# Fitting a nanobody to an arginine-rich face of a MerR-type domain

An arginine on a protein surface is an awkward thing to bind. Its charged tip is content in water and needs compensation if buried, while its hydrocarbon stem offers only a narrow, mobile surface to pack against. The target here, a bacterial HTH merR-type domain-containing protein, presented two of them side by side on a helix. The binder was a 119-residue nanobody.

Target sequence: MQPQSGILRAQLARRTGCNLETVRYYEKVGLLPAPARNANGYRVYSPELVQRLQFILRARDLSFAMDEIRSLLSLTDVGAQTCAEVMGRTQAHLDDVRRRIADLQKIEAALATTLDKCTGDDVAECPILDALQFSSV

Starting nanobody: QVQLAETGGGLVQPGGARTLSCAASESIRSLRAMGWYRQAPGKPRELVAEIDTDGSTIYGDSLKGRFTISRDNAANTVNLQMNNLAPEDTALYYCNAVRTRGGFFTDYWGQGTQVTVSS

Modelled complex:
């Protein structure tokens, strides 16, 4: 199967749920590179560009700040292979990501345990609701 | 895992019409969008048409007005009506389906059906 050449801006919005104004903003601030244009002048988003947008959207969902997202993206773009000052940022992000993963694993375990205990009875005696009120970490 | 089966390809005379049909292995109502792409020899694959669950359509830039995509929920198919065919429409036509989850999407592709417009 030959690789897909890319998708149109309307398809991008449809598939990612990201409105066009937000896409335009990410392009303006340099978070998302400007897309190529086809022979008819329409923007075409390559698979790589789509993956980059999806990463941005997922990172925003996980509460990463815009500057953190920019720093993470810069590590994958090129030219960071030998820069010692980037290593410190990379290690800090790795530590933060590991902490977030550990927190999510704790939440996962609590939800799984709570589901095992829940019989589907009255809401007043629902361990799931009790666990959710204590998962503020 | 969505399996897609295209039918309706073949040889067509210039100015002719043809309908391509794509059957899906699961309900097309569960897929975010379905559509058709085409690839002529030596050219990149390009969008022909896409239709979502609400019936909203997106058409490729070079096909305006000649091709119509539609969905048939009862037959569980997505169809492409192609009118006024010309030799430049000769290509391998692929059915595509898209499933989305949490801002990510997965593409599924059929094997393709050849449409050849005689010169």
């Amino acid at each position: 199967m030959q690789p897909q050449s890319g998708i149109l801006r309307a398809q991008l919005a449809r598939r990612t749920g990201c409105n066009l104004e937000t896409v335009r903003y990410y392009e303006k601030v340099g978070l998302l590179p400007a897309p190529a244009r086809n022979a008819n002048g329409y923007r075409v988003y390559s698979p790589e560009l789509v993956q980059r947008l999806q990463f941005i959207l997922r990172a925003r969902d996980l509460s990463f700040a815009m500057d953190e997202i920019r720093s993470l993206l810069s590590l994958t773009d090129v030219g960071a292979q030998t820069c010692a000052e980037v290593m410190g940022r990379t290690q800090a992000h790795l530590d933060d990501v590991r902490r977030r993963i550990a927190d999510l694993q704790k939440i996962e375990a609590a939800l799984a345990t709570t589901l095992d205990k829940c019989t589907g009875d009255d809401v007043a005696e629902c361990p799931i609701l009790d666990a959710l009120q204590f998962s503020s970490v | 895992q969505v399996q897609l089966a295209e039918t309706g390809g073949g040889l067509v005379q210039p100015g002719g019409a043809r309908t391509l049909s794509c059957a899906a292995s699961e309900s097309i109502r569960s897929l975010r969008a379905m559509g058709w792409y085409r690839q002529a020899p030596g050219k990149p694959r390009e969008l022909v048409a896409e239709i979502d669950t609400d019936g909203s359509t997106i058409y490729g830039d070079s096909l305006k007005g000649r091709f119509t995509i539609s969905r048939d929920n009862a037959a569980n198919t997505v169809n492409l009506q192609m009118n006024n065919l010309a030799p430049e429409d000769t290509a391998l036509y692929y059915c595509n389906a898209v499933r989305t989850r949490g801002g990510f999407f997965t593409d599924y592709w059929g094997q393709g059906t050849q449409v050849t417009v005689s010169s």

Numbering is sequential along each chain, with no antibody scheme applied. All structures and outcomes were computed, so each verdict rests on a prediction and none on an assay.

In the starting model, the nanobody's CDR2, CDR3 and framework gathered around the target's Gln11, Arg14 and Arg15. CDR3 also reached Val50, Gln54 and Arg58 on another helical stretch of the target. Each mutant was compared with the parent sequence, meaning the best design up to that point.

## 1. I51D + D52S

Both changes fell in the binder's CDR2, where Ile51 only grazed target Arg14 and Asp52 packed against that arginine and formed a salt bridge with it. Predicted binding, given this pair, dropped. The mutant had no reliable pose, so its contacts could not be read. Losing the charge at 52 was a plausible cause, and a new aspartate next door apparently did not make up for it.

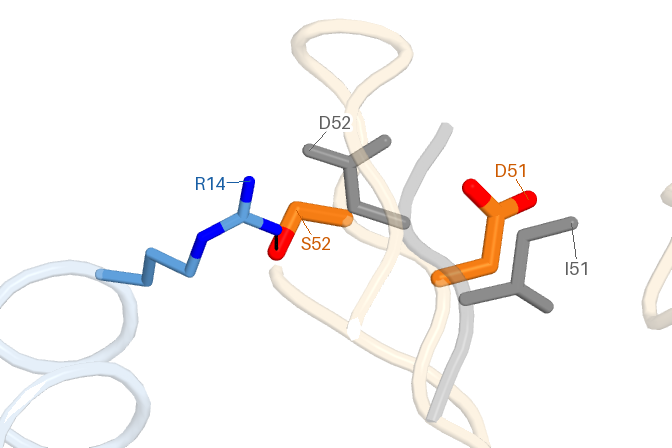
I51D + D52S near Arg14, with old side chains in gray, new ones in orange and target residues in blue. Throughout, dashed lines are the polar contacts of just the one model drawn; the discussion ignores those that don't recur across predictions.

## 2. D52L + N96G

Here leucine replaced the binder's Asp52, the partner of target Arg14, and glycine replaced Asn96 in CDR3, which brushed target Arg15. The pair amounted to a large downgrade in predicted binding. No dependable pose emerged. Leucine cannot balance an arginine's charge, and glycine may have loosened the base of CDR3, but the two effects could not be separated.

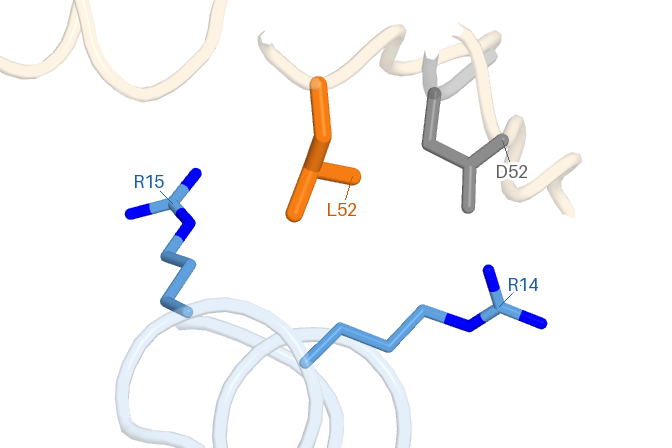
D52L beside the target's Arg14 and Arg15.

## 3. I58D

Ile58, in the binder's CDR2, lay against the target's Ala10, Gln11 and Arg14. The I58D mutant showed greatly reduced binding in the prediction, and it could not be placed with confidence. An acid near an arginine looks attractive, but this position probably served as a nonpolar contact with the helix, where a carboxylate would be costly to strip of water.

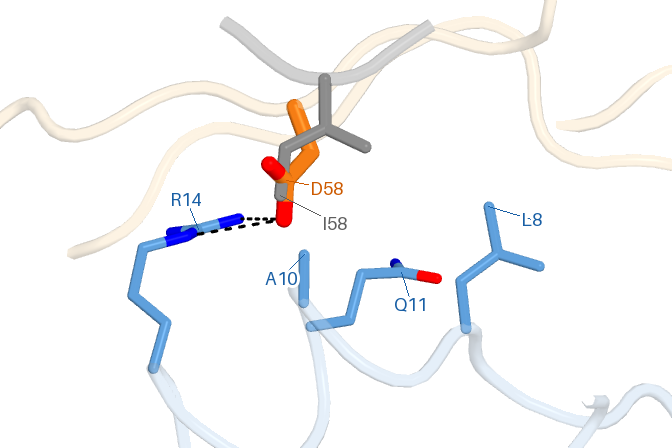
I58D with the target's Leu8, Ala10, Gln11 and Arg14.

## 4. E50W + V98Q

The binder's Glu50, in CDR2, hydrogen-bonded to target Gln11 and formed salt bridges with both Arg14 and Arg15. Its Val98, in CDR3, rested on Arg15. With tryptophan and glutamine in their places, computed binding fell steeply, and the pose was uncertain. Trading an acid that served three partners for a bulky ring seemed the likelier culprit, although V98Q may have contributed.

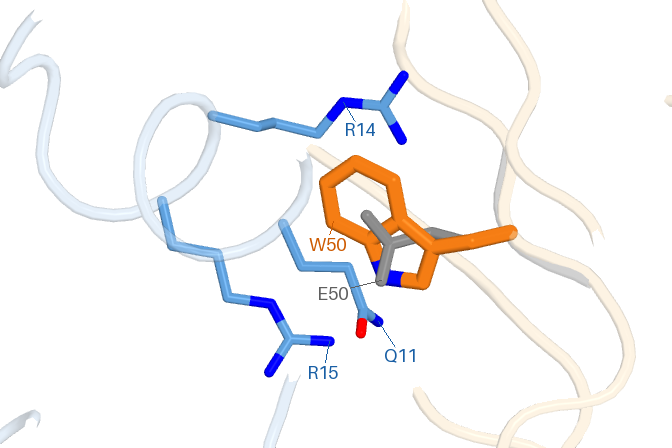
E50W, laid onto the earlier design's pose, with the target's Gln11, Arg14 and Arg15.

## 5. Y59F + F104L

Tyr59 in the binder's CDR2 made only glancing contact with target Leu8, while Phe104 in CDR3 packed against target Gln54 and Arg58. This was a neutral pair of changes for predicted binding, and the parent sequence was kept. Phe59 still skimmed Leu8, and Leu104 only just reached Gln54 and Arg58. Since that packing could be thinned at no evident cost, the ring at 104 was probably contributing little.

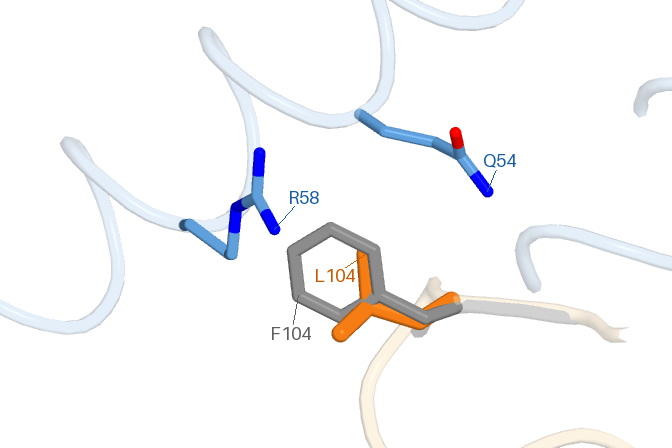
F104L next to the target's Gln54 and Arg58.

## 6. I58Q

Glutamine took the place of the binder's Ile58, which had covered target Ala10, Gln11 and Arg14. The mutant showed reduced binding in the model and gave no trustworthy pose. The penalty was smaller than with aspartate, consistent with a spot that preferred a nonpolar side chain and tolerated a neutral amide better than a charge.

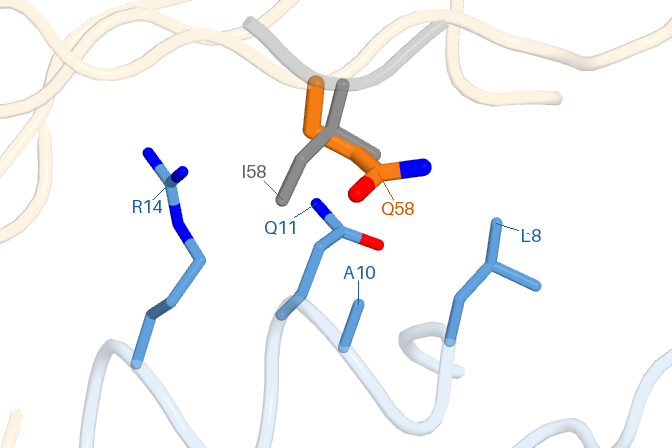
I58Q with the target's Leu8, Ala10, Gln11 and Arg14.

## 7. R32A + I58L

Arg32, in the binder's CDR1, sat close to the like charge of target Arg14. It became alanine, while Ile58, on the Ala10, Gln11 and Arg14 patch, became leucine. Predicted binding declined.

Ala32 made no persistent contact. Leu58 kept Ala10 and Gln11 but lost Arg14, and the binder's framework Asp61 lost its hydrogen bond to target Asn38. Isoleucine's shape may therefore have mattered as well as its hydrophobicity, though Arg32 could also have been useful despite its charge.

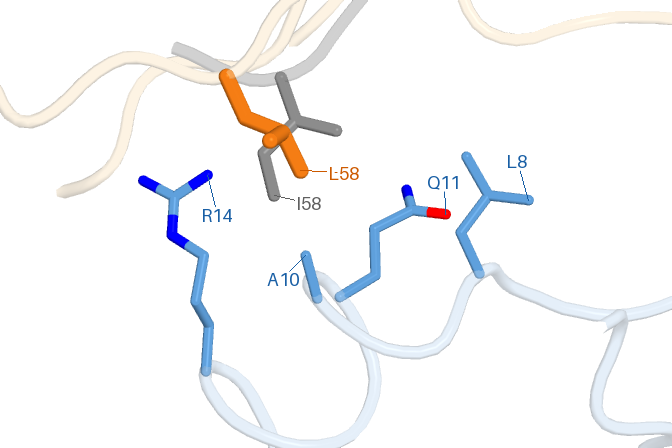
I58L with the target's Leu8, Ala10, Gln11 and Arg14.

## 8. D52S

This mutant changed only the binder's Asp52, which leaned on target Arg14 and paired with its charge. On its own, D52S was a downgrade to computed binding. There was no secure pose to inspect, but the result showed that this change could account for a loss without I51D. A serine hydroxyl was presumably too short and too weak a partner for the arginine.

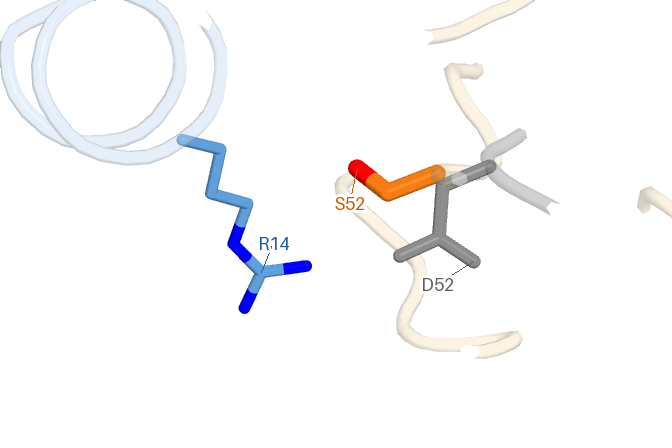
D52S beside the target's Arg14.

## 9. D107Y

Asp107, late in the binder's CDR3, formed a salt bridge with target Arg15. The D107Y mutant showed sharply reduced predicted binding, with no well-defined pose. The change both removed a charge and introduced a large ring, so crowding or a disturbed loop was as plausible a cause as the missing salt bridge.

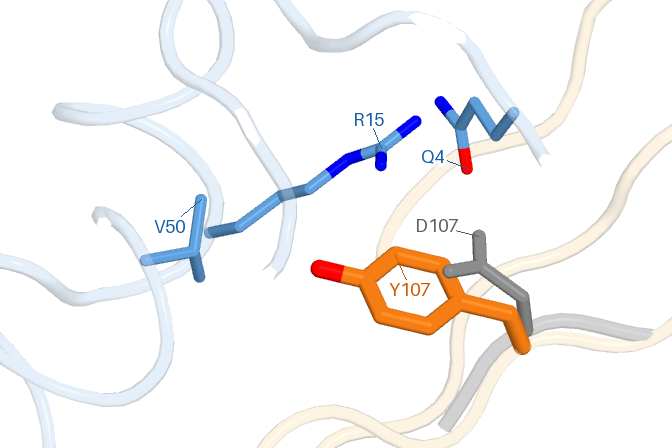
D107Y, laid onto the earlier design's pose, with the target's Gln4, Arg15 and Val50.

## 10. D52N + D107E

The binder's Asp52 and Asp107, paired with target Arg14 and Arg15 respectively, were each replaced by a close relative. Modelled binding went down, and the placement was unreliable. Asparagine kept the shape but not the charge, in line with the other substitutions at 52. Glutamate kept the charge but added length, and its share of the loss remained unknown.

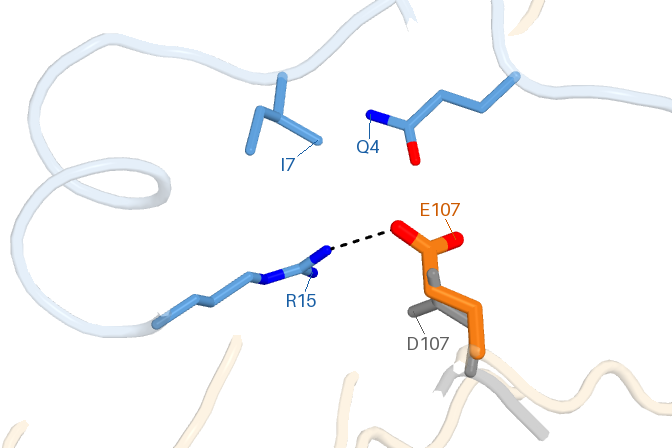
D107E with the target's Gln4, Ile7 and Arg15.

## 11. E50Q + N96D

These changes took the charge off the binder's Glu50, which engaged target Gln11, Arg14 and Arg15, and put one on Asn96, at the fringe of Arg15. The exchange was a major downgrade to expected binding, and no convincing pose was found. Net charge was unchanged, suggesting that the position of the acid mattered, whether through its loss at 50, its arrival at 96 or both.

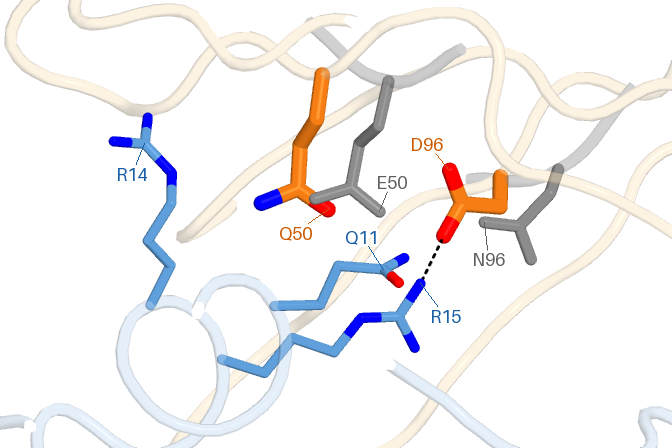
E50Q + N96D with the target's Gln11, Arg14 and Arg15.

## 12. V98I + F104Q

In the binder's CDR3, Val98 packed against target Arg15, and Phe104 against Gln54 and Arg58. This mutant showed improved predicted binding and became the parent sequence.

Ile98 and Gln104 packed against the same residues as their predecessors. Meanwhile, the binder's Phe105 lost contact with target Gln54, and Asp107 lost its salt bridge to Arg15, which was thus apparently dispensable here. The contacts did not explain the gain. Glutamine may have suited its polar neighbours better, or isoleucine may have covered Arg15 more fully.

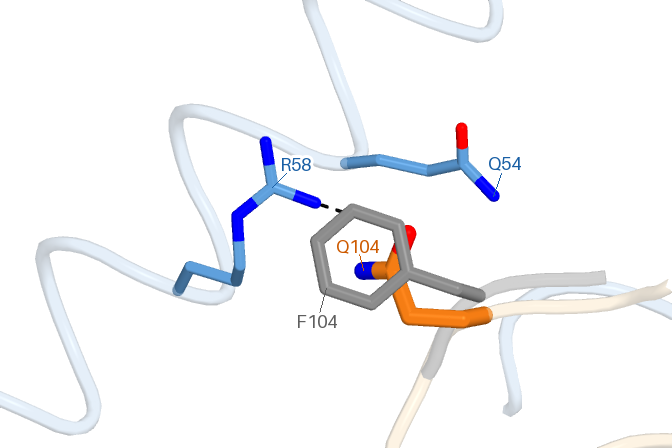
F104Q next to the target's Gln54 and Arg58.

## 13. T100Y

Thr100, in the binder's CDR3, packed against target Arg15. Given tyrosine there, predicted binding dropped far below that of the new parent sequence, and the pose could not be trusted. Aromatic rings often stack well on arginine, but this position probably had room only for something compact.

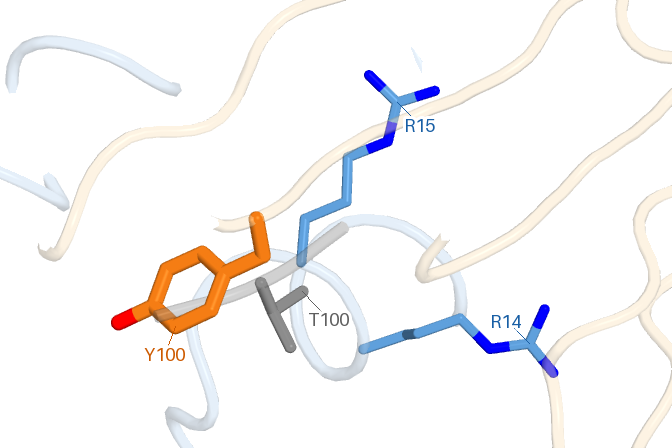
T100Y beside the target's Arg14 and Arg15.

## 14. G103H

Gly103, in the binder's CDR3, lay just within reach of target Arg15, Thr16 and Gln54. G103H was an upgrade to modelled binding, and it was carried forward into the parent sequence.

His103 hydrogen-bonded to the backbone of target Thr16 and to the target's Asp61, packed against Leu57, and used its own backbone to hydrogen-bond to Gln54. The imidazole ring, with two polar nitrogens and a flat face, seemed to fill an unused space and link the target's two helical stretches.

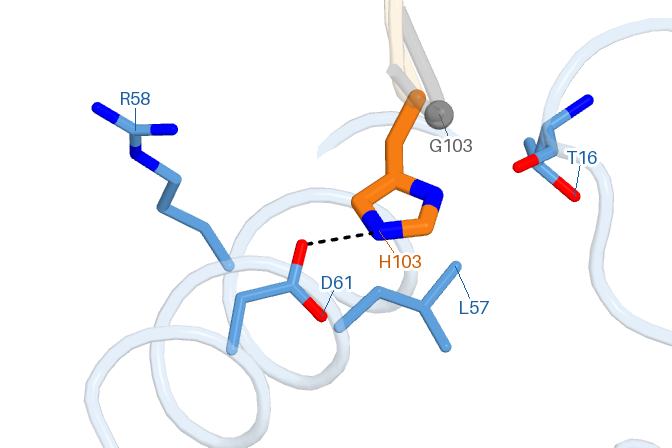
G103H with the target's Thr16, Leu57, Arg58 and Asp61.

## 15. I58Y + H103N

Tyrosine replaced the binder's Ile58, which lay on target Ala10, Gln11 and Arg14. Asparagine replaced His103, which contacted target Thr16, Gln54, Leu57 and Asp61. The mutant showed much weaker predicted binding and had no credible pose. Tyrosine may have been too large for its patch, and asparagine too short to span the histidine's partners. Either could have caused the loss.

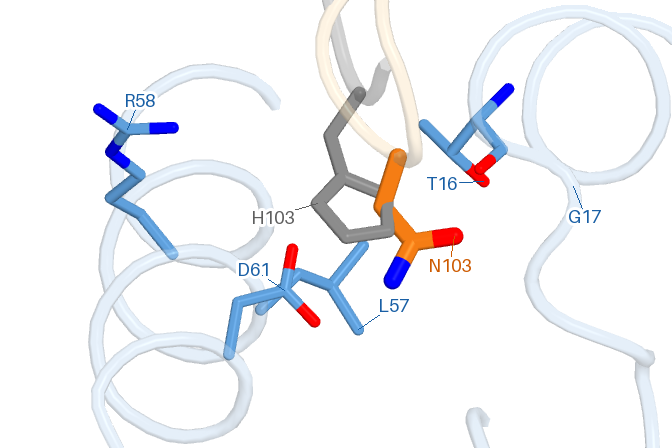
H103N with the target's Thr16, Gly17, Leu57, Arg58 and Asp61.

## 16. I98V

This change returned the binder's Ile98, which packed against target Arg15, to the original valine. Computed binding stayed about level, and the parent sequence kept isoleucine. Val98 made the same contact, so the extra carbon appeared to matter little. That pointed to F104Q as the likelier source of the gain in mutant 12, although this comparison was made with His103 present.

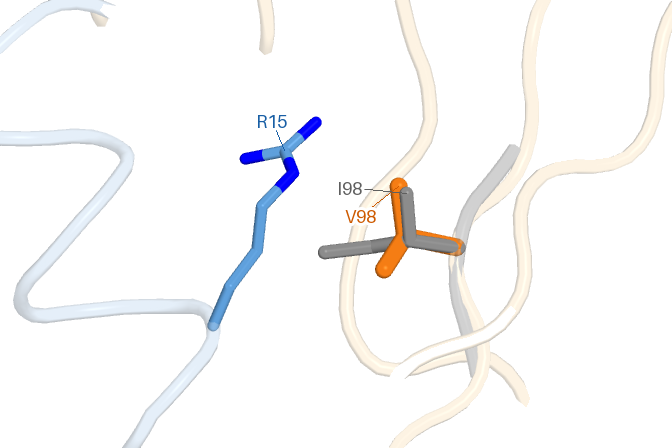
I98V against the target's Arg15.

## 17. T100Q + F105L

In the binder's CDR3, Thr100 rested on target Arg15, and Phe105 on both Arg15 and Val50. Replacing them was a severe downgrade to predicted binding, leaving no clear pose. Glutamine, like tyrosine, may have been too long at 100, while leucine may have covered less of the target than the phenyl ring had. Neither change was tested alone.

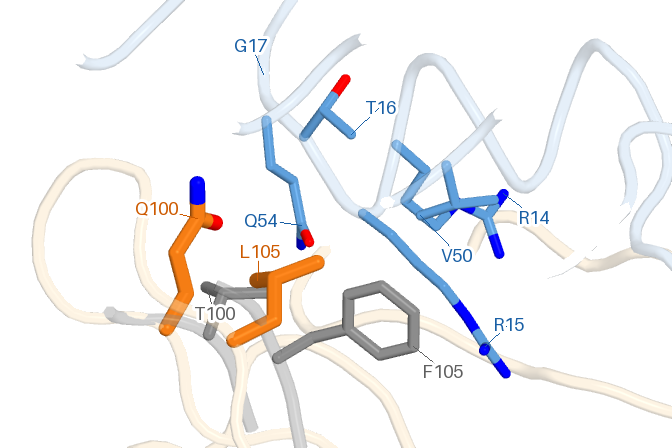
T100Q + F105L with the target's Arg14, Arg15, Thr16, Gly17, Val50 and Gln54.

## What this target wants from a binder

The best design was mutant 14, which carried V98I + G103H + F104Q. Its predicted binding was far better than that of the starting nanobody, though its modelled interface was only moderately confident.

Final nanobody: QVQLAETGGGLVQPGGARTLSCAASESIRSLRAMGWYRQAPGKPRELVAEIDTDGSTIYGDSLKGRFTISRDNAANTVNLQMNNLAPEDTALYYCNAIRTRGHQFTDYWGQGTQVTVSS

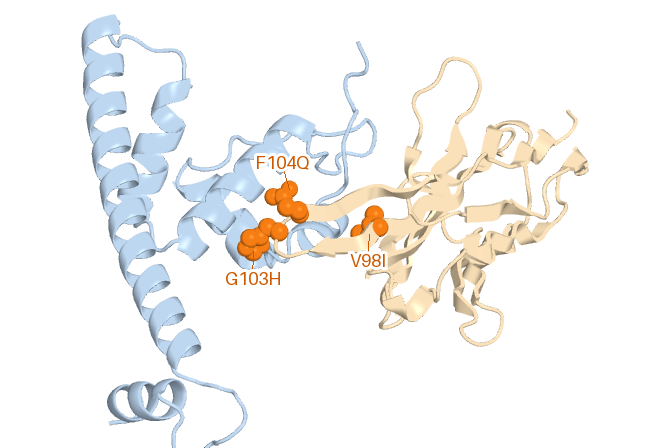
The final complex, with the target in pale blue, the binder in pale orange and side chains that differ from the start as orange spheres.

The predictions favored meeting the target's Arg14 and Arg15 with precisely placed acids: binder Glu50 serving both, and Asp52 on Arg14. The evidence was more direct for Asp52, since Glu50 was changed only in pairs. Around those charges they favored close packing, with Ile58 on target Ala10, Gln11 and Arg14, valine or isoleucine at 98 and a compact Thr100 on Arg15, and probably Phe105 across Arg15 and Val50.

The clearest single predicted gain came from histidine at binder position 103, reaching the target's Thr16, Gln54, Leu57 and Asp61. Position 104 needed no ring and may have preferred glutamine. The binder's Tyr37, Ser56 and Asp61 also made hydrogen bonds in the final model but were never varied.

The predictions argued against neutralizing the acids at 50 and 52, putting a polar or charged side chain at 58, or introducing tyrosine at 100 or 107. Although the site was rich in arginine, neither a new acid nor a new aromatic ring helped simply by being near one.